# Fitting an antibody to a bacterial S4 domain protein

An arginine on one of the target's strands lay where the antibody's heavy chain (HC) and light chain (LC) met, within reach of both. That target was a bacterial RNA-binding S4 domain-containing protein, and the binder was an antibody Fv. Nothing here was measured: the structures were predictions, and every statement about binding was inferred from them.

Target: MRLDLFLKTSRLVKQRSLAKRACDGGRVKVGGRAAKASHHVHPGERLRIAYPTKVVEVEVVEVPEGNVSRARARELYRVLSEERVDEFWPDRAR

Starting design: VH: EVQLQQSGAELVRAGSSVKMSCKASGYTFTSYGMNWVKQRPGQGLEWIGYINPGSGNTKYNEKFKGKTTLTVDKSSSTAYMQLRSLTSEDSAVYFCARNTDGIPDFALAYWGQGTTLTVSS VL: DISMTQGTSSLSARLGDRVTISCRASQDIDNDLNWYQQKPDGTVSLLIYYADDLQSGVPSRFSGSGSGTDYSLTISTLEQEDIATYFCQQDYGFVMTFGGGTKLEIK

A model of the two together, with the target as the first chain:
Amino acid sequence: MRLDLFLKTSRLVKQRSLAKRACDGGRVKVGGRAAKASHHVHPGERLRIAYPTKVVEVEVVEVPEGNVSRARARELYRVLSEERVDEFWPDRAR
Amino acid sequence: EVQLQQSGAELVRAGSSVKMSCKASGYTFTSYGMNWVKQRPGQGLEWIGYINPGSGNTKYNEKFKGKTTLTVDKSSSTAYMQLRSLTSEDSAVYFCARNTDGIPDFALAYWGQGTTLTVSS
Amino acid sequence: DISMTQGTSSLSARLGDRVTISCRASQDIDNDLNWYQQKPDGTVSLLIYYADDLQSGVPSRFSGSGSGTDYSLTISTLEQEDIATYFCQQDYGFVMTFGGGTKLEIK
Repeated sequence: MRLDLFLKTSRLVKQRSLAKRACDGGRVKVGGRAAKASHHVHPGERLRIAYPTKVVEVEVVEVPEGNVSRARARELYRVLSEERVDEFWPDRAR
Repeated sequence: EVQLQQSGAELVRAGSSVKMSCKASGYTFTSYGMNWVKQRPGQGLEWIGYINPGSGNTKYNEKFKGKTTLTVDKSSSTAYMQLRSLTSEDSAVYFCARNTDGIPDFALAYWGQGTTLTVSS
Repeated sequence: DISMTQGTSSLSARLGDRVTISCRASQDIDNDLNWYQQKPDGTVSLLIYYADDLQSGVPSRFSGSGSGTDYSLTISTLEQEDIATYFCQQDYGFVMTFGGGTKLEIK
């Protein structure tokens, strides 16, 4: 599954277009490196996602075959850490 | 079930310091930030600051810098807030609070019961 | 800091009434607006997040609306247990800020 689709499917980002922009803007890292929207996600990978006032790190638990419920979406990853930040973002969209 | 249990009410003298606690249970303590919120009697709510329990990194509302120190004890899953140089302006109820489980929804879903601080002269 | 204004500090309504509480931000906050209920015993609960999303376990009579600077919380059919103070809160800026609260009473 592509990273942009996984971010949308897991509800870590609310829309796929926003997920793609976040990847293109360097706001998503996989294994410590900036990742393209086209990156294929695998269980065990660590995603670092920068939101306007928060940075979270998650571990991928499962990559689904398609869309899932809201409750199921939260089971696709495990939250590792959360940090509140005050960083400049040219695009403050979530 | 996520629970935040706060320490009991405090009556302290002006000029002194106080340290209150927030014990977390029902989740991985180091995965979620802990927020602290002040409520003066009959007044609104003010965000004091935030601590990352994993790293111990803190972020403060500028209004509370110098007044407040946030710490954690990972082994007991407990967050602490120390207030120093107490004045009557510090008399309030203080809450600890944690974000929702669902990212990116960072609203404060879990609240402690509050700790009442009364500062006497 | 982003200031949050609740234009009504106290509001009385009858059981079964439709009640609307307003909240205004000093700037556009892009729906980064939450609503909290504080019961008379001091207990604080999240009701609505991201302007209009209902928190799990919150009765469906609660709803949120608005965008930009203007937001509202609506209770479609007021019940006795809804006696509380209601706060809006923004999480758009680094410093979270709350409205002054609206105390809701049953007349």

Numbering runs sequentially along each chain. Antibody residues carry HC or LC, and unlabelled residues belong to the target. The arginine was Arg84, which followed the acidic pair Glu82 and Glu83. The starting design served as the first lead.

Trial 1. HC F106E/LC Y50D put acids in place of two aromatic rings. HC Phe106 had packed against Tyr51, Lys54 and Val56, and LC Tyr50 against Lys14. The variant ranked far lower, with no reliable binding pose. Nearby lysines apparently could not compensate for the lost ring packing, though either mutation could have been responsible.

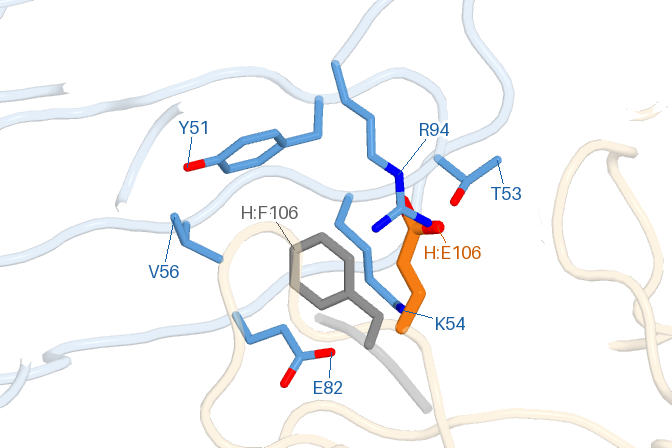
HC F106E, overlaid on the earlier pose near Tyr51, Lys54 and Val56, with the old side chain gray, the new one orange and target residues blue. These views use one predicted model apiece and draw its polar contacts as dashes; the description keeps to bonds found in a majority of the models.

Trial 2. HC Y50D replaced a CDR-H2 tyrosine that hydrogen-bonded to the backbone of Glu82 and Glu83 and lay against Glu83 and Arg84. It was computed to be strongly unfavorable, and the complex could not be placed with confidence. In this background, trading a ring for a short acid near two glutamates may have cost too much.

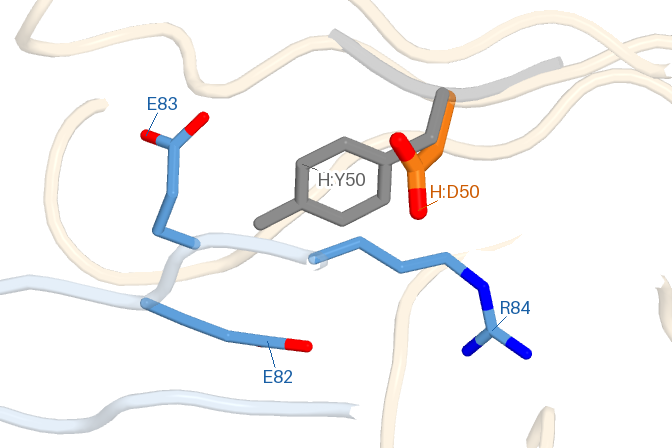
HC Y50D, overlaid on the earlier pose beside Glu82, Glu83 and Arg84.

Trial 3. HC G102L added a side chain at a CDR-H3 position that only grazed Arg74. The mutation was predicted to strengthen binding and became the current lead. The leucine packed against that helical arginine, probably using nonpolar surface that glycine could not cover.

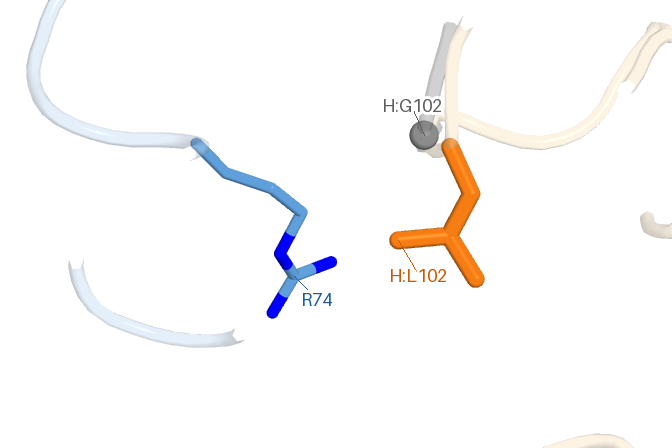
HC G102L next to Arg74.

Trial 4. HC G33W/LC D30E enlarged two residues. The backbone of HC Gly33 had hydrogen-bonded to Glu82, while LC Asp30 brushed Arg92 and Ala93. The pair ranked far below the current lead and gave no trustworthy pose. Tryptophan may have crowded Glu82, but it was not tested alone.

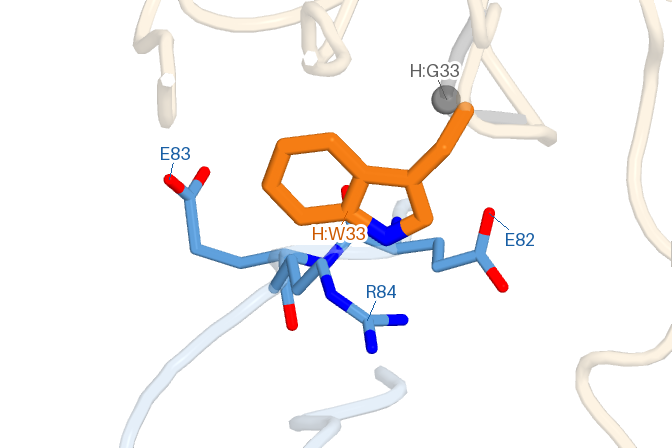
HC G33W, overlaid on the earlier pose near Glu82, Glu83 and Arg84.

Trial 5. LC D91Q/F94Y altered CDR-L3. LC Asp91 had formed salt bridges with Lys54 and Arg84, and LC Phe94 had rested on Arg84, Val85 and Asp86, its backbone hydrogen-bonded to Arg84. Binding was predicted to weaken sharply, and the pose became uncertain. The lost charge or the added hydroxyl could have disturbed the fit around Arg84.

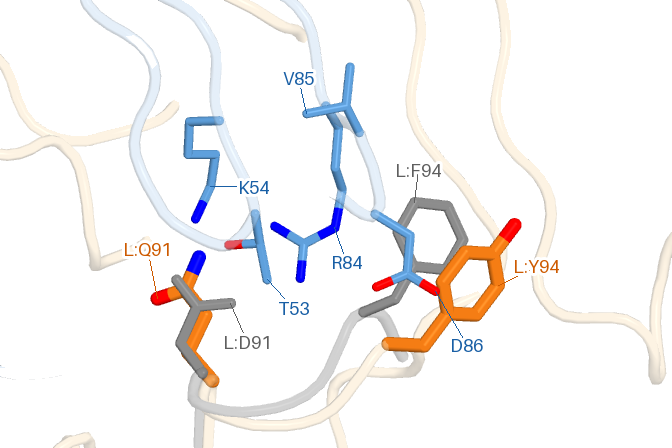
LC D91Q/F94Y, overlaid on the earlier pose near Lys54, Arg84, Val85 and Asp86.

Trial 6. LC D32W swapped out a CDR-L1 aspartate that formed a salt bridge with Arg94. This single mutation was computed to be highly unfavorable, leaving no dependable pose. The target's arginine-rich tail likely suited a small acid better than a bulky neutral ring.

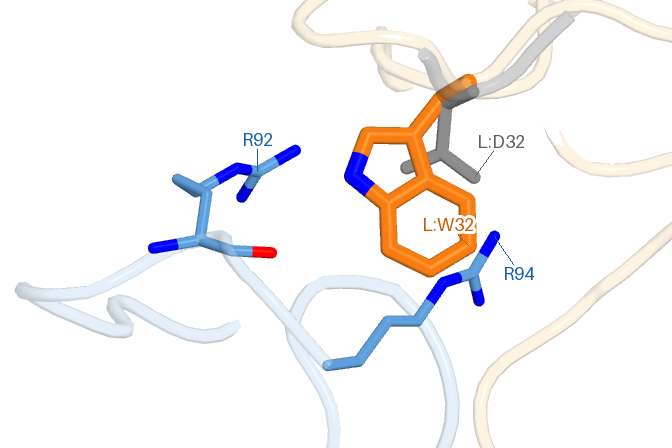
LC D32W, overlaid on the earlier pose near Arg92 and Arg94.

Trial 7. HC G33S/I103R/P104I came with LC F94S. HC Ile103 had packed on Leu12, Tyr51 and Val56, and HC Pro104 on Lys14, Tyr51 and Arg94. HC Gly33 and LC Phe94 still held Glu82 and the Arg84 stretch, respectively. The combination ranked far lower, without a credible pose. Pushing arginine into a hydrophobic patch was one plausible cause among several.

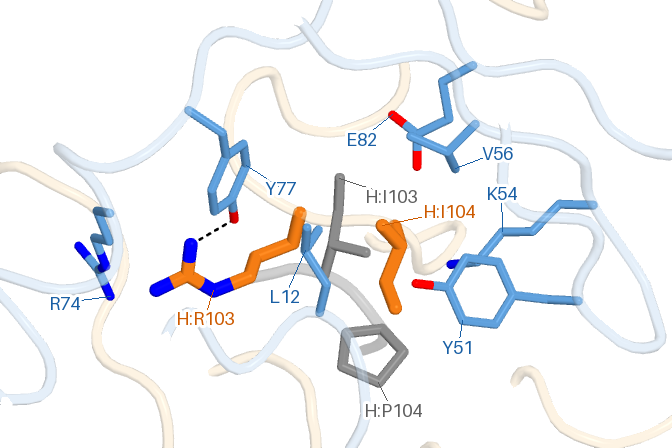
HC I103R/P104I near Leu12, Tyr51 and Val56.

Trial 8. HC Y32R/G54K introduced two positive charges. HC Tyr32 had leaned on Val79, and HC Gly54 had no lasting target contact. Together they were predicted to boost binding, and both were carried forward. HC Arg32 kept the Val79 packing and added a salt bridge to Glu82, while HC Lys54 hydrogen-bonded to the Leu80 backbone. These gains apparently outweighed losses elsewhere, including the hydrogen bond from HC Ser31 to Val79.

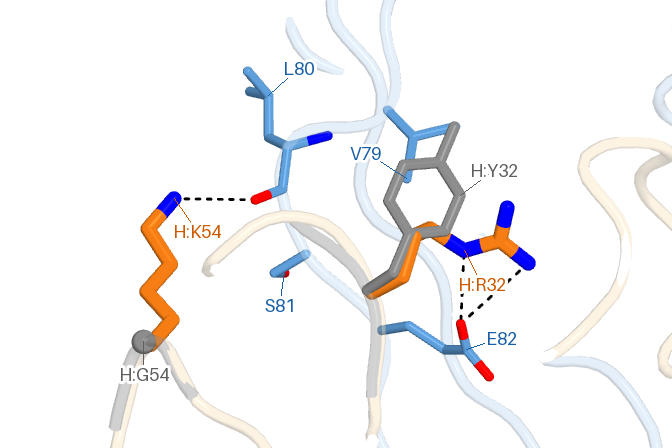
HC Y32R/G54K along Val79, Leu80, Ser81 and Glu82.

Trial 9. HC Y50H put a smaller ring where tyrosine hydrogen-bonded to the Glu82 backbone and packed on Glu83 and Arg84. The ranking hardly moved, so the current lead stayed. Histidine kept the packing without the hydrogen bond, suggesting that this bond was dispensable. Elsewhere, HC Lys54 let go of Leu80 and came near the like-charged Arg46.

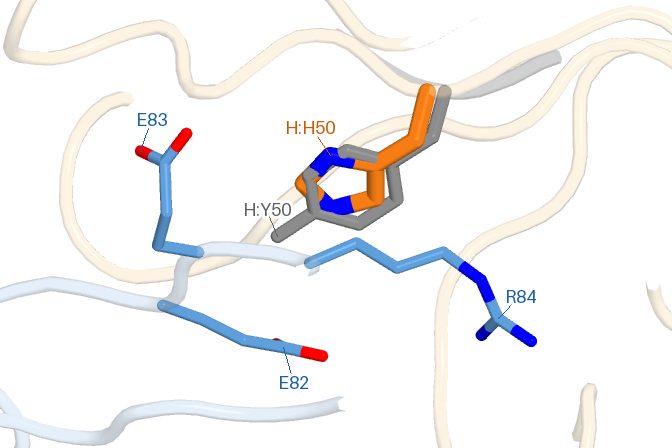
HC Y50H beside Glu82, Glu83 and Arg84.

Trial 10. LC M96E placed an acid where methionine made only glancing contact with Arg84. Predicted binding was essentially unchanged, and the mutation was not kept. The glutamate did form a salt bridge with Arg84, but backbone hydrogen bonds from HC Gly33 to Glu82 and from LC Gly93 to Arg84 disappeared, perhaps cancelling the gain.

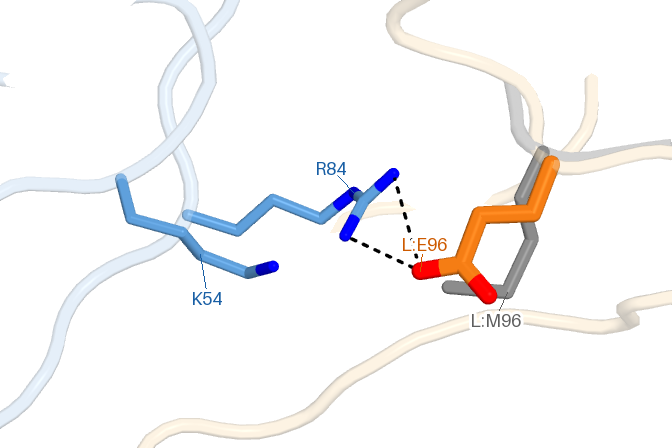
LC M96E near Lys54 and Arg84.

Trial 11. HC P104Q/LC F94R made two nonpolar positions polar. HC Pro104 had sat against Lys14 and Tyr51, and LC Phe94 across Arg84, Val85 and Asp86. The pair was predicted to diminish binding greatly, and no convincing pose emerged. A looser CDR-H3 loop or repulsion from Arg84 could explain it.

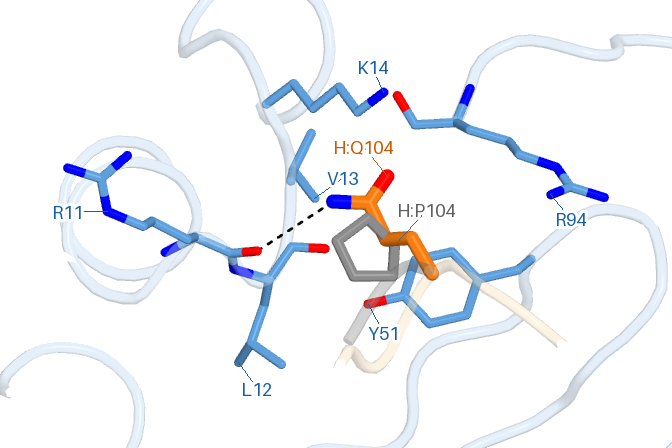
HC P104Q near Leu12, Lys14 and Tyr51.

Trial 12. HC N52R/LC D53E lengthened two side chains. HC Asn52 had hydrogen-bonded to Glu83 and the Glu82 backbone, whereas LC Asp53 had no persistent contact in the current lead. The result ranked much lower, with its pose unresolved. Despite its complementary charge, arginine may have been too long for the asparagine's spot, though the mutations were not separated.

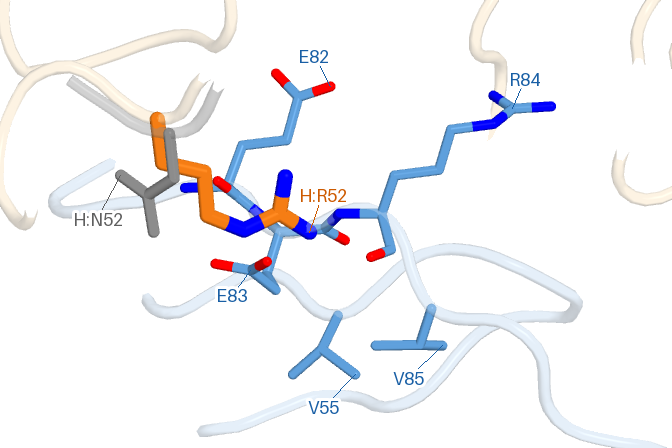
HC N52R, overlaid on the earlier pose near Glu82, Glu83 and Arg84.

Trial 13. HC Y50D/D105Y was combined with LC D30L/M96E. HC Tyr50 had lain along Glu82 to Arg84, and HC Asp105 had formed a salt bridge with Lys14. LC Asp30 had no stable contact, and LC Met96 skimmed Arg84. The set was computed to be favorable and became the current lead.

HC Asp50 and LC Glu96 both formed salt bridges with Arg84, which also gained a hydrogen bond from HC Asn35, while LC Asp91 lost its bridges to Lys54 and Arg84. HC Tyr105 packed on Lys14, and LC Leu30 on Arg92 and Ala93. Since HC Y50D alone had ranked far lower and LC M96E alone had been neutral, their value probably depended on context, including mutations adopted earlier. No single mutation could be credited.

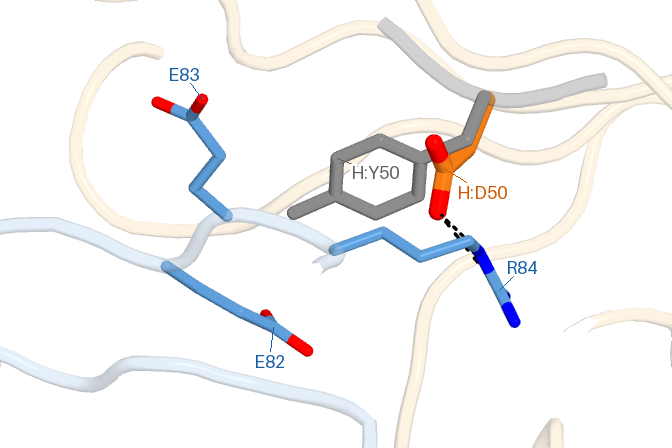
HC Y50D with Glu82, Glu83 and Arg84.

Trial 14. HC D101P/LC F94K changed an aspartate that packed and formed a salt bridge with Arg74, along with the phenylalanine covering Arg84 to Asp86. The variant was predicted to weaken binding severely and had no well-defined pose. Proline removed a charge partner and may have bent CDR-H3, while lysine put positive charge beside Arg84.

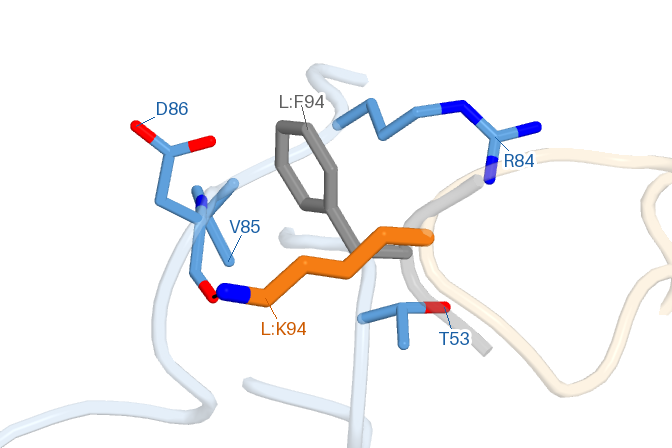
LC F94K near Arg84, Val85 and Asp86.

Trial 15. HC T30L replaced a CDR-H1 threonine at the fringe of Leu80 and Ser81. It ranked about level with the current lead and was set aside. Leucine remained just as peripheral, likely finding little to pack against. The salt bridge from HC Asp101 to Arg74 also dropped out, without evident cost.

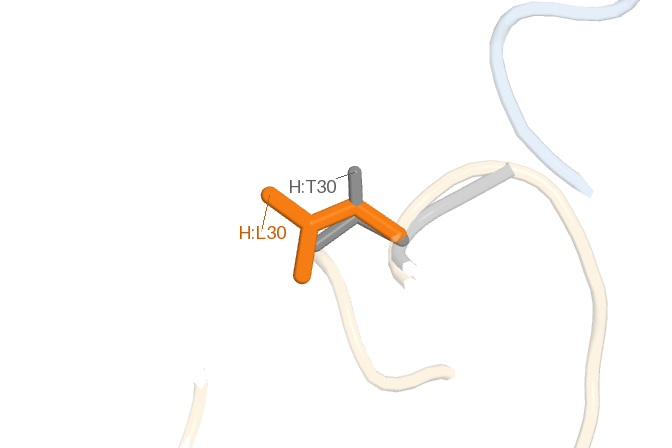
HC T30L, with no target residue close enough to be drawn.

Trial 16. HC Y105H shrank the ring that packed on Lys14. It was computed to be roughly neutral, and the tyrosine was retained. Histidine scarcely reached Lys14, and HC Pro104 lost its packing there too, suggesting that these contacts contributed little.

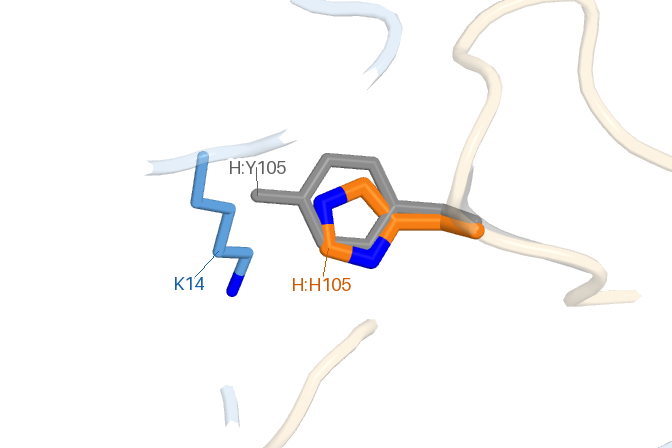
HC Y105H beside Lys14.

The best design was the lead from trial 13, carrying HC Y32R/Y50D/G54K/G102L/D105Y and LC D30L/M96E. It ranked far higher than the start and had a confidently predicted interface.

Final design: VH: EVQLQQSGAELVRAGSSVKMSCKASGYTFTSRGMNWVKQRPGQGLEWIGDINPKSGNTKYNEKFKGKTTLTVDKSSSTAYMQLRSLTSEDSAVYFCARNTDLIPYFALAYWGQGTTLTVSS VL: DISMTQGTSSLSARLGDRVTISCRASQDILNDLNWYQQKPDGTVSLLIYYADDLQSGVPSRFSGSGSGTDYSLTISTLEQEDIATYFCQQDYGFVETFGGGTKLEIK

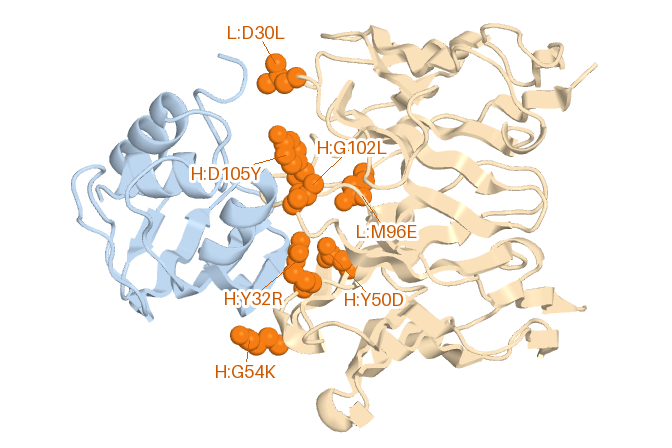
The final complex, with the target pale blue, the binder pale orange and side chains that differ from the start as orange spheres.

## What the predictions favor

The predictions favored a binder built around Glu82, Glu83 and Arg84. In the best design, Arg84 met the acids HC Asp50 and LC Glu96, adopted as part of a larger set, with HC Trp47 and LC Phe94 packed against it. The glutamates took positive partners, HC Arg32 and HC Lys59, plus hydrogen bonds from HC Asn52, HC Asn57, HC Asn99 and the HC Gly33 backbone.

Nonpolar side chains suited much of the rest: HC Ile103, HC Pro104 and HC Phe106 over the Leu12, Tyr51 and Val56 patch, and HC Leu102 against Arg74. The basic tail favored a small acid at LC 32. HC 30 and HC 105 tolerated the substitutions tried on the leads.

The predictions argued against bulk at LC 32 and against introducing HC Asp50 alone into the starting design. Variants that charged the hydrophobic CDR-H3 positions, enlarged HC Gly33 or HC Asn52, or replaced LC Phe94 all ranked far lower, although each carried other mutations too. Charge pairing appeared to help most when the surrounding packing survived.